User: A glutamate between two lysines marks this site on cyanobacterial ribosomal protein uL24. How does the starting antibody Fv meet it?

Target: MAGRKSSTPTRHKMHVKTGDTVQVISGRDKGKVGEVIKTLPKSSKVVVKDVNIRTKHVKPQQEGESGQIQTFEAPIHSSNVMHYSEKEKVASRIGYQLTEDGRKVRVLKKTGEVID

Starting Fv: VH: EVQLVQSGAEVKKPGSSVKVSCKASGGSFSNYGNNWVRQAPGQGLEWMGGIIDIRGITNYAQKFQGRVTITADESTSTAYMELSSLRSEDTAVYFCARQQKKRIGILYIWGQGTMVTVSS VL: QSVLTQPPSASGTPGLRVTISCSGSSSNIGDAALNWYQHLPGTAPKLLIHSATKRASGVPDRFSGSKSGTSASLAISGLQSEDEADYYCAALDFSTDGYVFGGGTKLTVL

In silico complex, binder last:
């Protein structure tokens, strides 16, 4: 299979938005559910609360102080998440419909829930 | 708890019209999409039309397009279905049913049904 | 001809398990919430299962649903005489923007 790469920077359309509840569907955090903290459209990545937790060593600011270990949510690719219904406890794909006034709204396909 | 109460049975002649009412009580009328489903004797359930998706506007099953009009009066919390040019095969029990507007495609609450008999 | 296909009848023995199938397409069962309604003649239909697997309020846990691809199934365990009714699967169909019912299954409890 031959893939194509853009020769110029582009912003990718994101199927998830900040504030959405998602479930991780692949990778080491598979099964975890969390809220999208932010999206990174240039890389098609998302940051999900309590998902992909990493540590970093914060260097001491003064001589003689020990460094600190902090944790943070590192980005994951958006293809690794799916929208999640907290009410029904299932992951679902979304559909889009236009309202009469032309707004595009999102609906969980499995449950019929309107998420916009 | 929302309840749907429909108007009483009707006997109609071929070629006439019938208008069935469905009054909602015990909840917010505007949070729901009103739908109509019928069952002819010996037959299954058949959706006629209503507000069943995100658009918030009435859609009609193709079979009934042009003969059915579904309306609502929010001030009285009442939905109506009018079926015109009645034929004997329109003899059926007519049910109103409602979806929640934030939860599409699910007919959550049903009325008791209204028998409409079309005979000469 | 129903958009959703169900067997016209089914029968089961009290205390045992019965299943009722429903077959459709990607534009309905595949893409939309799949629901089951119970209809006792002379009464209003009742929402039994929504979202393929979720029991509506007040529905006993002996009723369960499943869905795979464009097919779904309603299962009734511990079958009781009061379960004798007509059962309909239904879903929104995104190709017609309408609601579709299966032809219904008349369940007899022997």
């Amino acid at each position: 299979m031959a893939g194509r790469k853009s020769s110029t920077p582009t912003r990718h359309k994101m199927h998830v938005k900040t504030g959405d509840t998602v479930q991780v569907i692949s990778g080491r955090d598979k099964g975890k559910v969390g809220e999208v903290i932010k999206t990174l459209p240039k890389s098609s990545k998302v940051v999900v609360k309590d998902v992909n937790i990493r540590t970093k060593h914060v260097k001491p600011q003064q001589e003689g102080e020990s460094g600190q270990i902090q944790t943070f949510e590192a980005p994951i690719h958006s293809s690794n998440v799916m929208h999640y219904s907290e009410k029904e406890k299932v992951a679902s794909r979304i559909g889009y419909q236009l309202t009469e006034d032309g707004r595009k709204v999102r609906v969980l396909k499995k449950t019929g829930e309107v998420i916009d | 708890e929302v309840q749907l109460v429909q108007s009483g049975a009707e006997v109609k002649k071929p070629g006439s019209s019938v208008k069935v009412s469905c009054k909602a009580s015990g909840g917010s009328f505007s949070n729901y999409g009103n739908n109509w489903v019928r069952q002819a004797p010996g037959q299954g359930l058949e959706w006629m039309g209503g507000i069943i998706d995100i658009r918030g506007i009435t859609n009609y099953a193709q079979k009934f397009q042009g003969r059915v009009t579904i309306t609502a009066d929010e001030s009285t919390s009442t939905a109506y279905m009018e079926l015109s040019s009645l034929r004997s095969e329109d003899t059926a029990v007519y049910f109103c049913a409602r979806q929640q507007k934030k939860r599409i495609g699910i007919l959550y609450i049903w009325g008791q049904g209204t028998m409409v008999t079309v005979s000469s | 001809q129903s958009v959703l296909t169900q067997p016209p009848s089914a029968s089961g023995t009290p205390g045992l398990r019965v299943t009722i199938s429903c077959s459709g397409s990607s534009s309905n069962i595949g893409d939309a919430a799949l629901n089951w309604y119970q209809h006792l003649p002379g009464t209003a239909p009742k929402l039994l299962i929504h979202s393929a697997t979720k029991r509506a309020s007040g529905v006993p846990d002996r009723f369960s649903g499943s869905k795979s691809g464009t097919s779904a199934s309603l299962a009734i365990s511990g079958l009781q005489s009061e379960d004798e009714a007509d059962y309909y699967c239904a879903a929104l169909d995104f190709s017609t923007d309408g609601y579709v019912f299966g032809g219904g299954t008349k369940l007899t409890v022997l």

Reply: All structures and outcomes here are computed, not measured. With each chain numbered sequentially, that glutamate is target E88, contacted by heavy-chain R103 and light-chain K54. Heavy-chain K102 and I104 and light-chain A33 form backbone hydrogen bonds with target V114, G112 and K109, respectively.

User: Heavy-chain K102W and R103G replace the CDR-H3 residues touching target V114 and salt-bridging E88. Do they leave binding unchanged?

Reply: No, predicted binding goes down, and no reliable pose emerges. Losing the salt bridge may contribute.

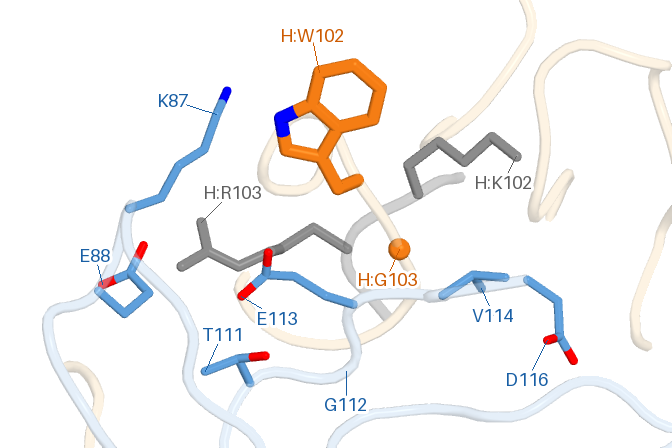
Heavy-chain K102W and R103G near target E88 and V114, with old side chains gray, new ones orange and target residues blue. Throughout, dashed lines are the polar contacts of just the one model drawn; the text counts only contacts that most of the models share.

User: Heavy-chain I57T and light-chain F94W change residues that contact target E100 and graze Q97, respectively. Does recognition improve?

Reply: Yes, predicted recognition improves, making this the working design. The threonine has no lasting contact, but the CDR-L3 tryptophan lies against target G95, Q97, V107 and K109. Its larger ring plausibly covers these strands better.

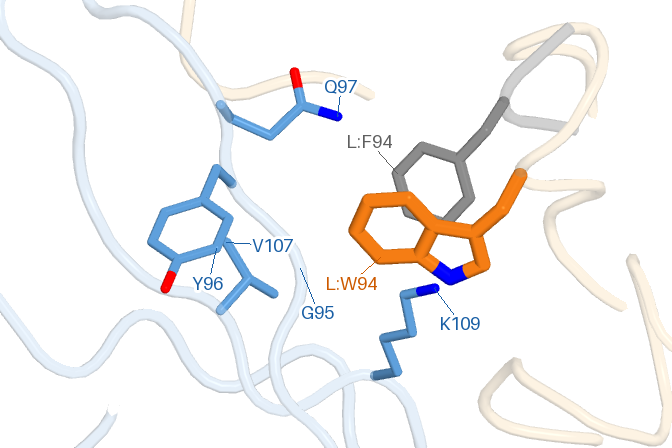
Light-chain F94W beside target G95, Q97, V107 and K109.

User: Heavy-chain I54H replaces a contact with target Q97, L98 and V105, and light-chain K54Y a hydrogen bond to target E88's backbone. Has binding improved?

Reply: No, modelled binding is on a par, so neither is kept. Tyrosine preserves the bond while histidine disengages. New light-chain hydrogen bonds to target K110 and E88 may compensate.

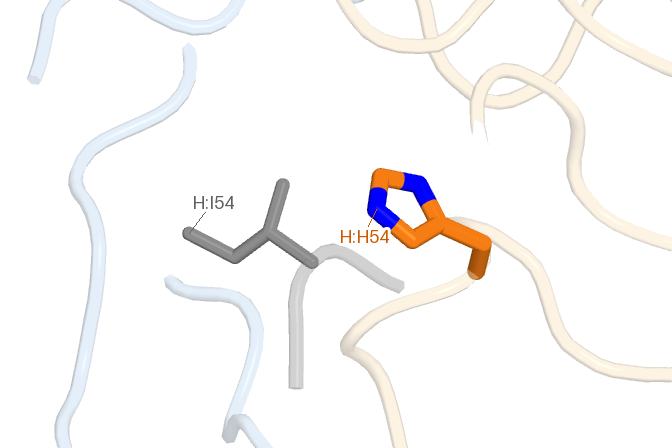
Heavy-chain I54H, with the old binder overlaid on the new pose.

User: Heavy-chain Q99E changes a residue without steady contact, and light-chain K54R revisits that lysine at target E88. Is it correct that this variant outperforms the working design?

Reply: Correct, it is predicted to, and both carry forward. The CDR-L2 arginine trades the backbone bond for a salt bridge with target E88, a likely source of the gain. The new glutamate makes no stable contact.

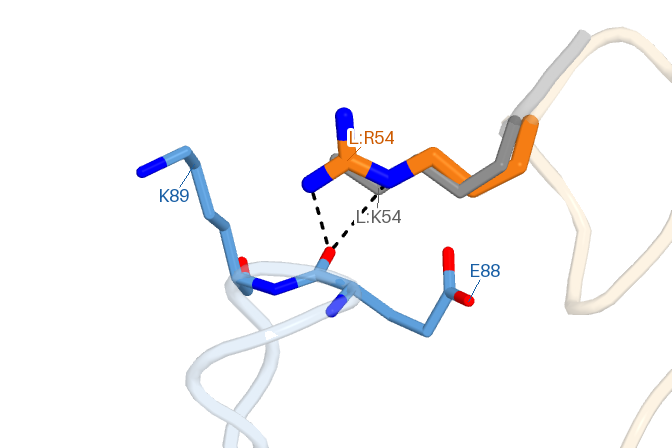
Light-chain K54R beside target E88 and K89.

User: Heavy-chain R103P and light-chain D31T replace the salt-bridge partners of target E88 and K109. Is this a downgrade?

Reply: Yes, a large predicted downgrade, with no dependable pose. Both charges disappear, and proline may also distort the loop.

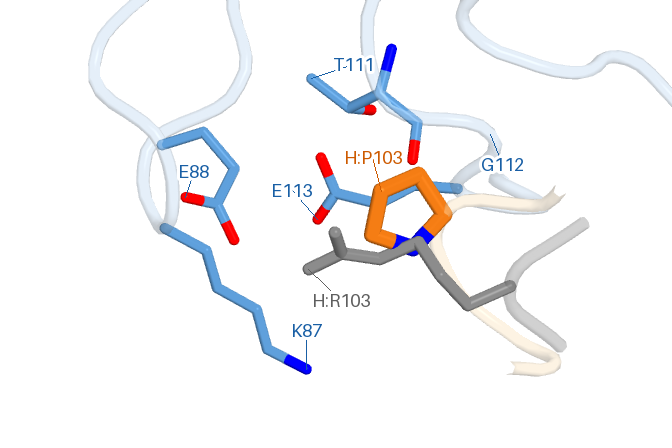
Heavy-chain R103P overlaid on the earlier pose near target E88 and T111.

User: Heavy-chain N31I and light-chain I29V alter CDR1 residues with no steady hold on the target. Do they reduce affinity?

Reply: No, computed affinity seems to increase, and both are kept. Neither new residue engages the target, so the contacts leave this unexplained.

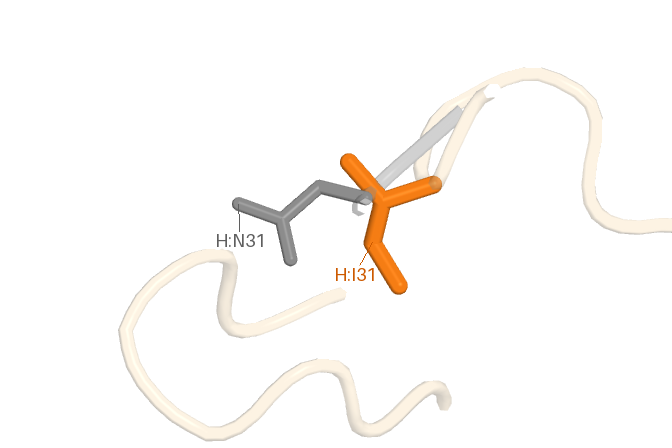
Heavy-chain N31I, with no target residue close enough to draw.

User: Heavy-chain R103S and I104Q replace the bridge to target E88 and packing against Q97, V107 and V114. Is binding unchanged?

Reply: No, predicted binding falls sharply, and the pose is uncertain. Removing a charge pair and a hydrophobic contact together is probably too costly.

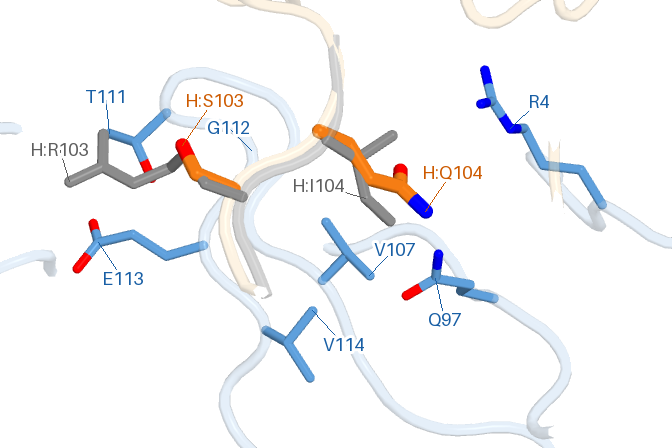
Heavy-chain R103S and I104Q near target V107, G112 and V114.

User: Heavy-chain R103N changes the same arginine, and I106E a residue brushing target T111. Is recognition better?

Reply: No, modelled recognition worsens greatly, without a trustworthy pose. Asparagine lacks arginine's reach and charge, and the added glutamate may suit this acidic neighbourhood poorly.

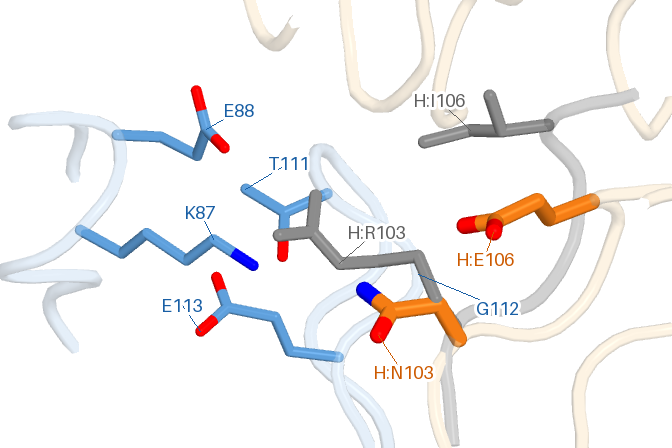
Heavy-chain R103N and I106E near target E88, T111 and E113.

User: Light-chain G30S and R54I replace residues that skim target K110 and salt-bridge E88. Does this improve on the working design?

Reply: No, predicted binding declines steeply. Serine still skims target K110, isoleucine hardly reaches E88, and light-chain W94 loses a hydrogen bond to target K109. Unlike lysine, tyrosine or arginine, isoleucine offers the glutamate no polar group, which may explain the drop.

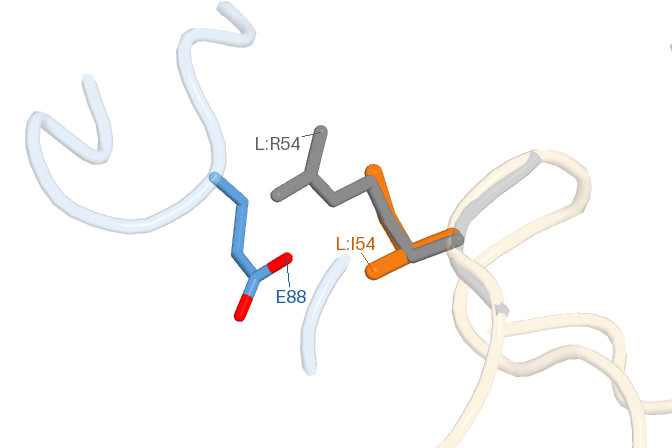
Light-chain R54I near target E88, with the old binder overlaid on the new pose.

User: Heavy-chain I104M alters the packing against target Q97, V107 and V114, and light-chain G30H the glancing contact with target K110. Does this variant come out ahead?

Reply: No, it is expected to underperform badly, and no pose is convincing. Both variants replacing this glycine fare poorly, hinting that its loop needs it, though neither isolates the substitution.

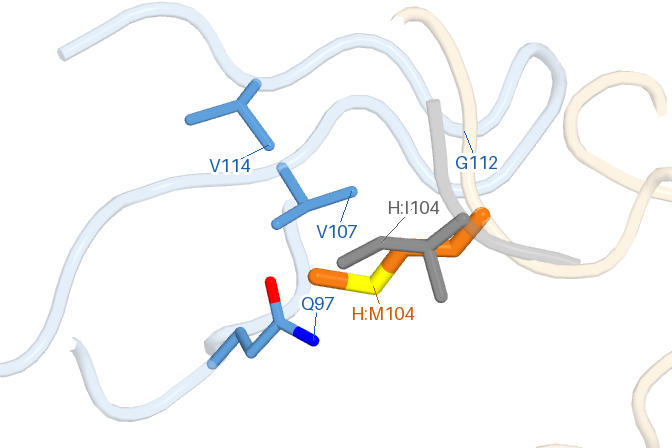
Heavy-chain I104M overlaid on the earlier pose near target V107 and V114.

User: Heavy-chain I54P changes a residue now against target E100, and I104R the isoleucine on those valines. Should this count as a downgrade?

Reply: No, it is a predicted upgrade and becomes the working design. Proline touches target T99 and E100, and neighbouring heavy-chain R55 gains contacts with target L98 and E100. The new arginine keeps only the backbone bond to target G112. Proline may help by shaping CDR-H2.

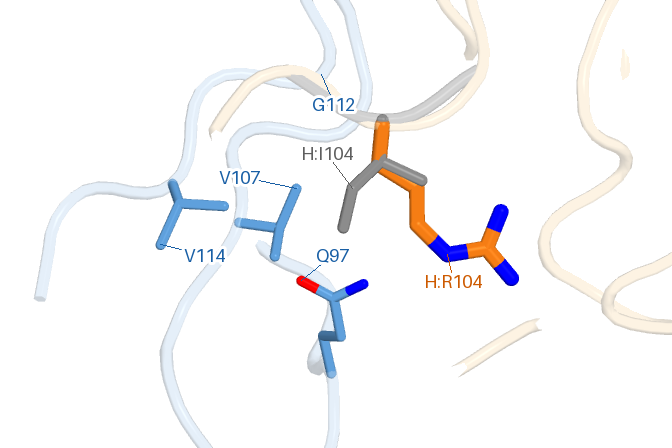
Heavy-chain I104R near target V107, G112 and V114.

User: Heavy-chain R103Y and R104I replace the arginines bonded to target E88 and G112. Is affinity reduced?

Reply: Yes, computed affinity seems to decrease. Tyrosine hydrogen-bonds to target K87 and touches E113, while isoleucine keeps the backbone bond and regains its packing. That apparently cannot replace the bonds to target E88 and T111.

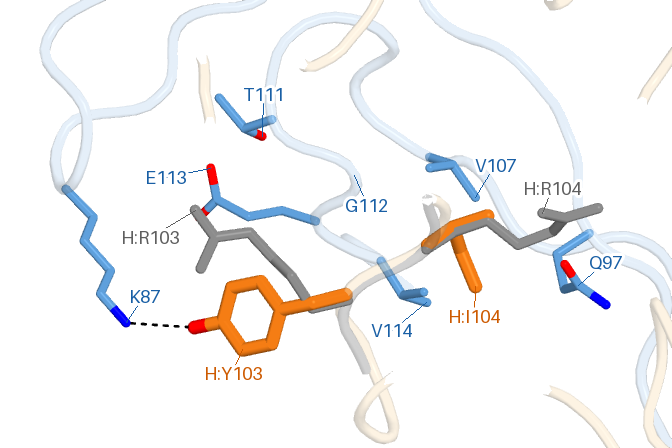
Heavy-chain R103Y and R104I near target K87, V107 and E113.

User: Heavy-chain R104S changes target G112's backbone partner, and light-chain D31F a residue now just grazing target R93, K109 and K110. Does binding stay the same?

Reply: No, predicted binding drops heavily, leaving no reliable pose. Phenylalanine may suit that basic patch less well than aspartate, though serine could share the blame.

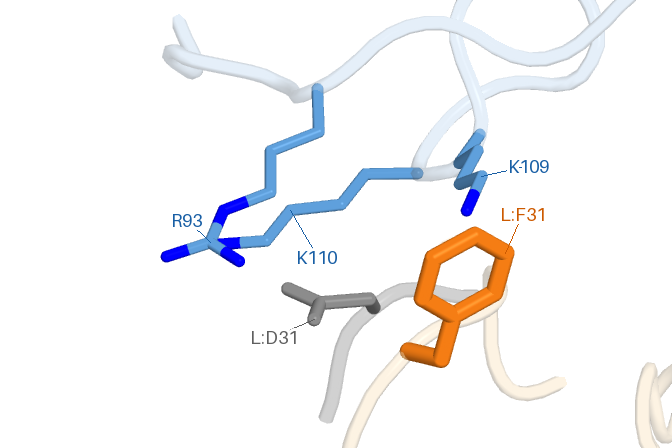
Light-chain D31F overlaid on the earlier pose near target R93, K109 and K110.

User: Heavy-chain R104I, at that same backbone bond, now comes with heavy-chain L107F, at a position without steady contact. Does recognition improve?

Reply: No, modelled recognition is essentially unaffected, and the working design stays. Isoleucine meets target R4, Q97, V107 and V114, while phenylalanine adds no contact. The retained bond to target G112 may matter more than this packing.

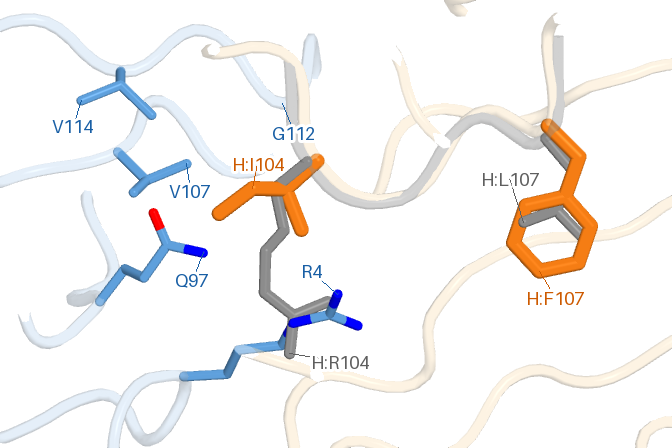
Heavy-chain R104I and L107F with target Q97, V107, G112 and V114.

User: Heavy-chain I52V and P54I replace residues that brush target Q97 and rest against T99 and E100. Has binding improved?

Reply: No, predicted binding declines. Valine makes no lasting contact, isoleucine touches only target E100, and heavy-chain R55 loses that glutamate. This fits the idea that proline positions the loop.

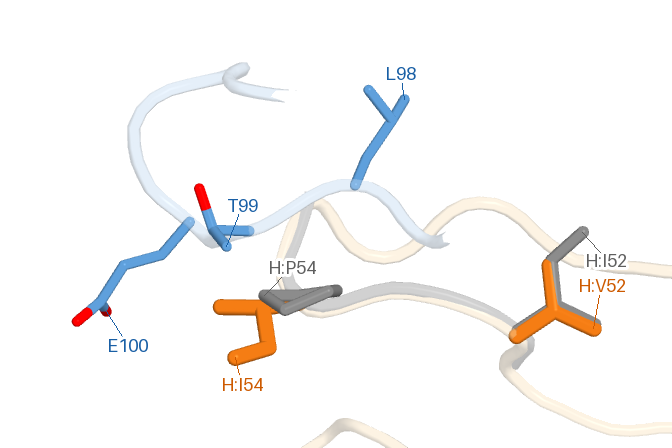
Heavy-chain I52V and P54I near target L98, T99 and E100.

User: Heavy-chain R103Y replaces target E88's partner, and light-chain A32T a residue lightly touching target K109 and K110. Is it correct that this outperforms the working design?

Reply: Incorrect, it is predicted to underperform by a wide margin. Tyrosine again bonds to target K87 instead. Threonine's contacts remain faint, but light-chain W94 loses its bond to target K109, so the branched side chain may disturb its surroundings.

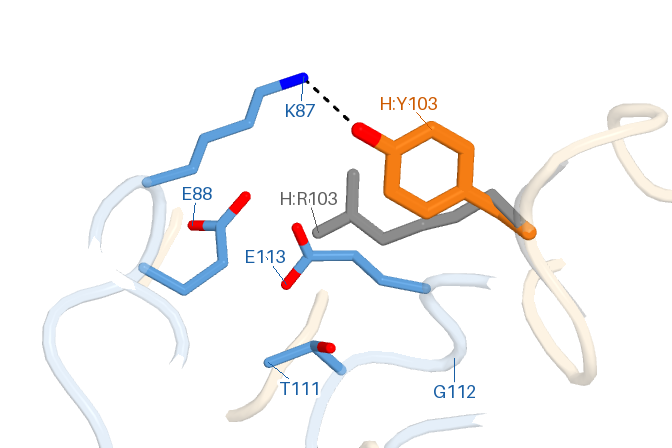
Heavy-chain R103Y near target K87, E88 and E113.

User: Which design is best overall?

Reply: The working design, predicted to bind far better than the start, with a moderately confident interface. It carries heavy-chain N31I, I54P, I57T, Q99E and I104R, and light-chain I29V, K54R and F94W.

Final Fv: VH: EVQLVQSGAEVKKPGSSVKVSCKASGGSFSIYGNNWVRQAPGQGLEWMGGIIDPRGTTNYAQKFQGRVTITADESTSTAYMELSSLRSEDTAVYFCAREQKKRRGILYIWGQGTMVTVSS VL: QSVLTQPPSASGTPGLRVTISCSGSSSNVGDAALNWYQHLPGTAPKLLIHSATRRASGVPDRFSGSKSGTSASLAISGLQSEDEADYYCAALDWSTDGYVFGGGTKLTVL

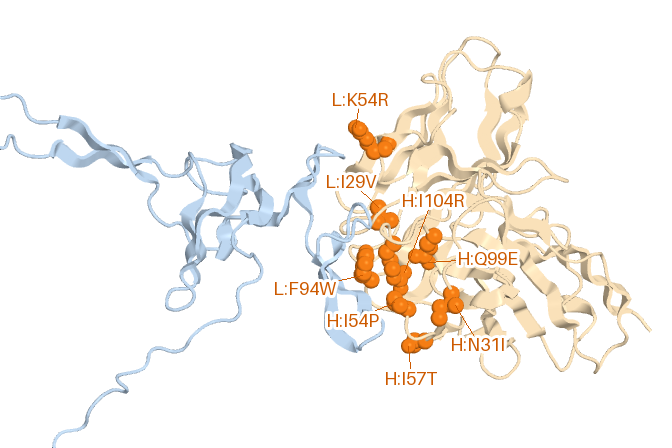
The final complex, with the target pale blue, the binder pale orange and substituted side chains as orange spheres.

User: What does this target want from a binder?

Reply: Substitutions come in pairs, so individual credit is inferred. The predictions favor arginines at heavy-chain 103 and light-chain 54 to pair with target E88, tryptophan at light-chain 94 over target G95, V107 and K109, and proline at heavy-chain 54 beside target T99 and E100. Backbone bonds from heavy-chain 102 and 104 and light-chain 33 hold the target's K109 to V114 loop, with arginine or isoleucine both workable at heavy-chain 104.

They argue against replacing heavy-chain R103, since every such variant loses ground, and against an aliphatic side chain at light-chain 54. More tentatively, they favor keeping light-chain G30 and A32 small and D31 acidic beside the target's lysines.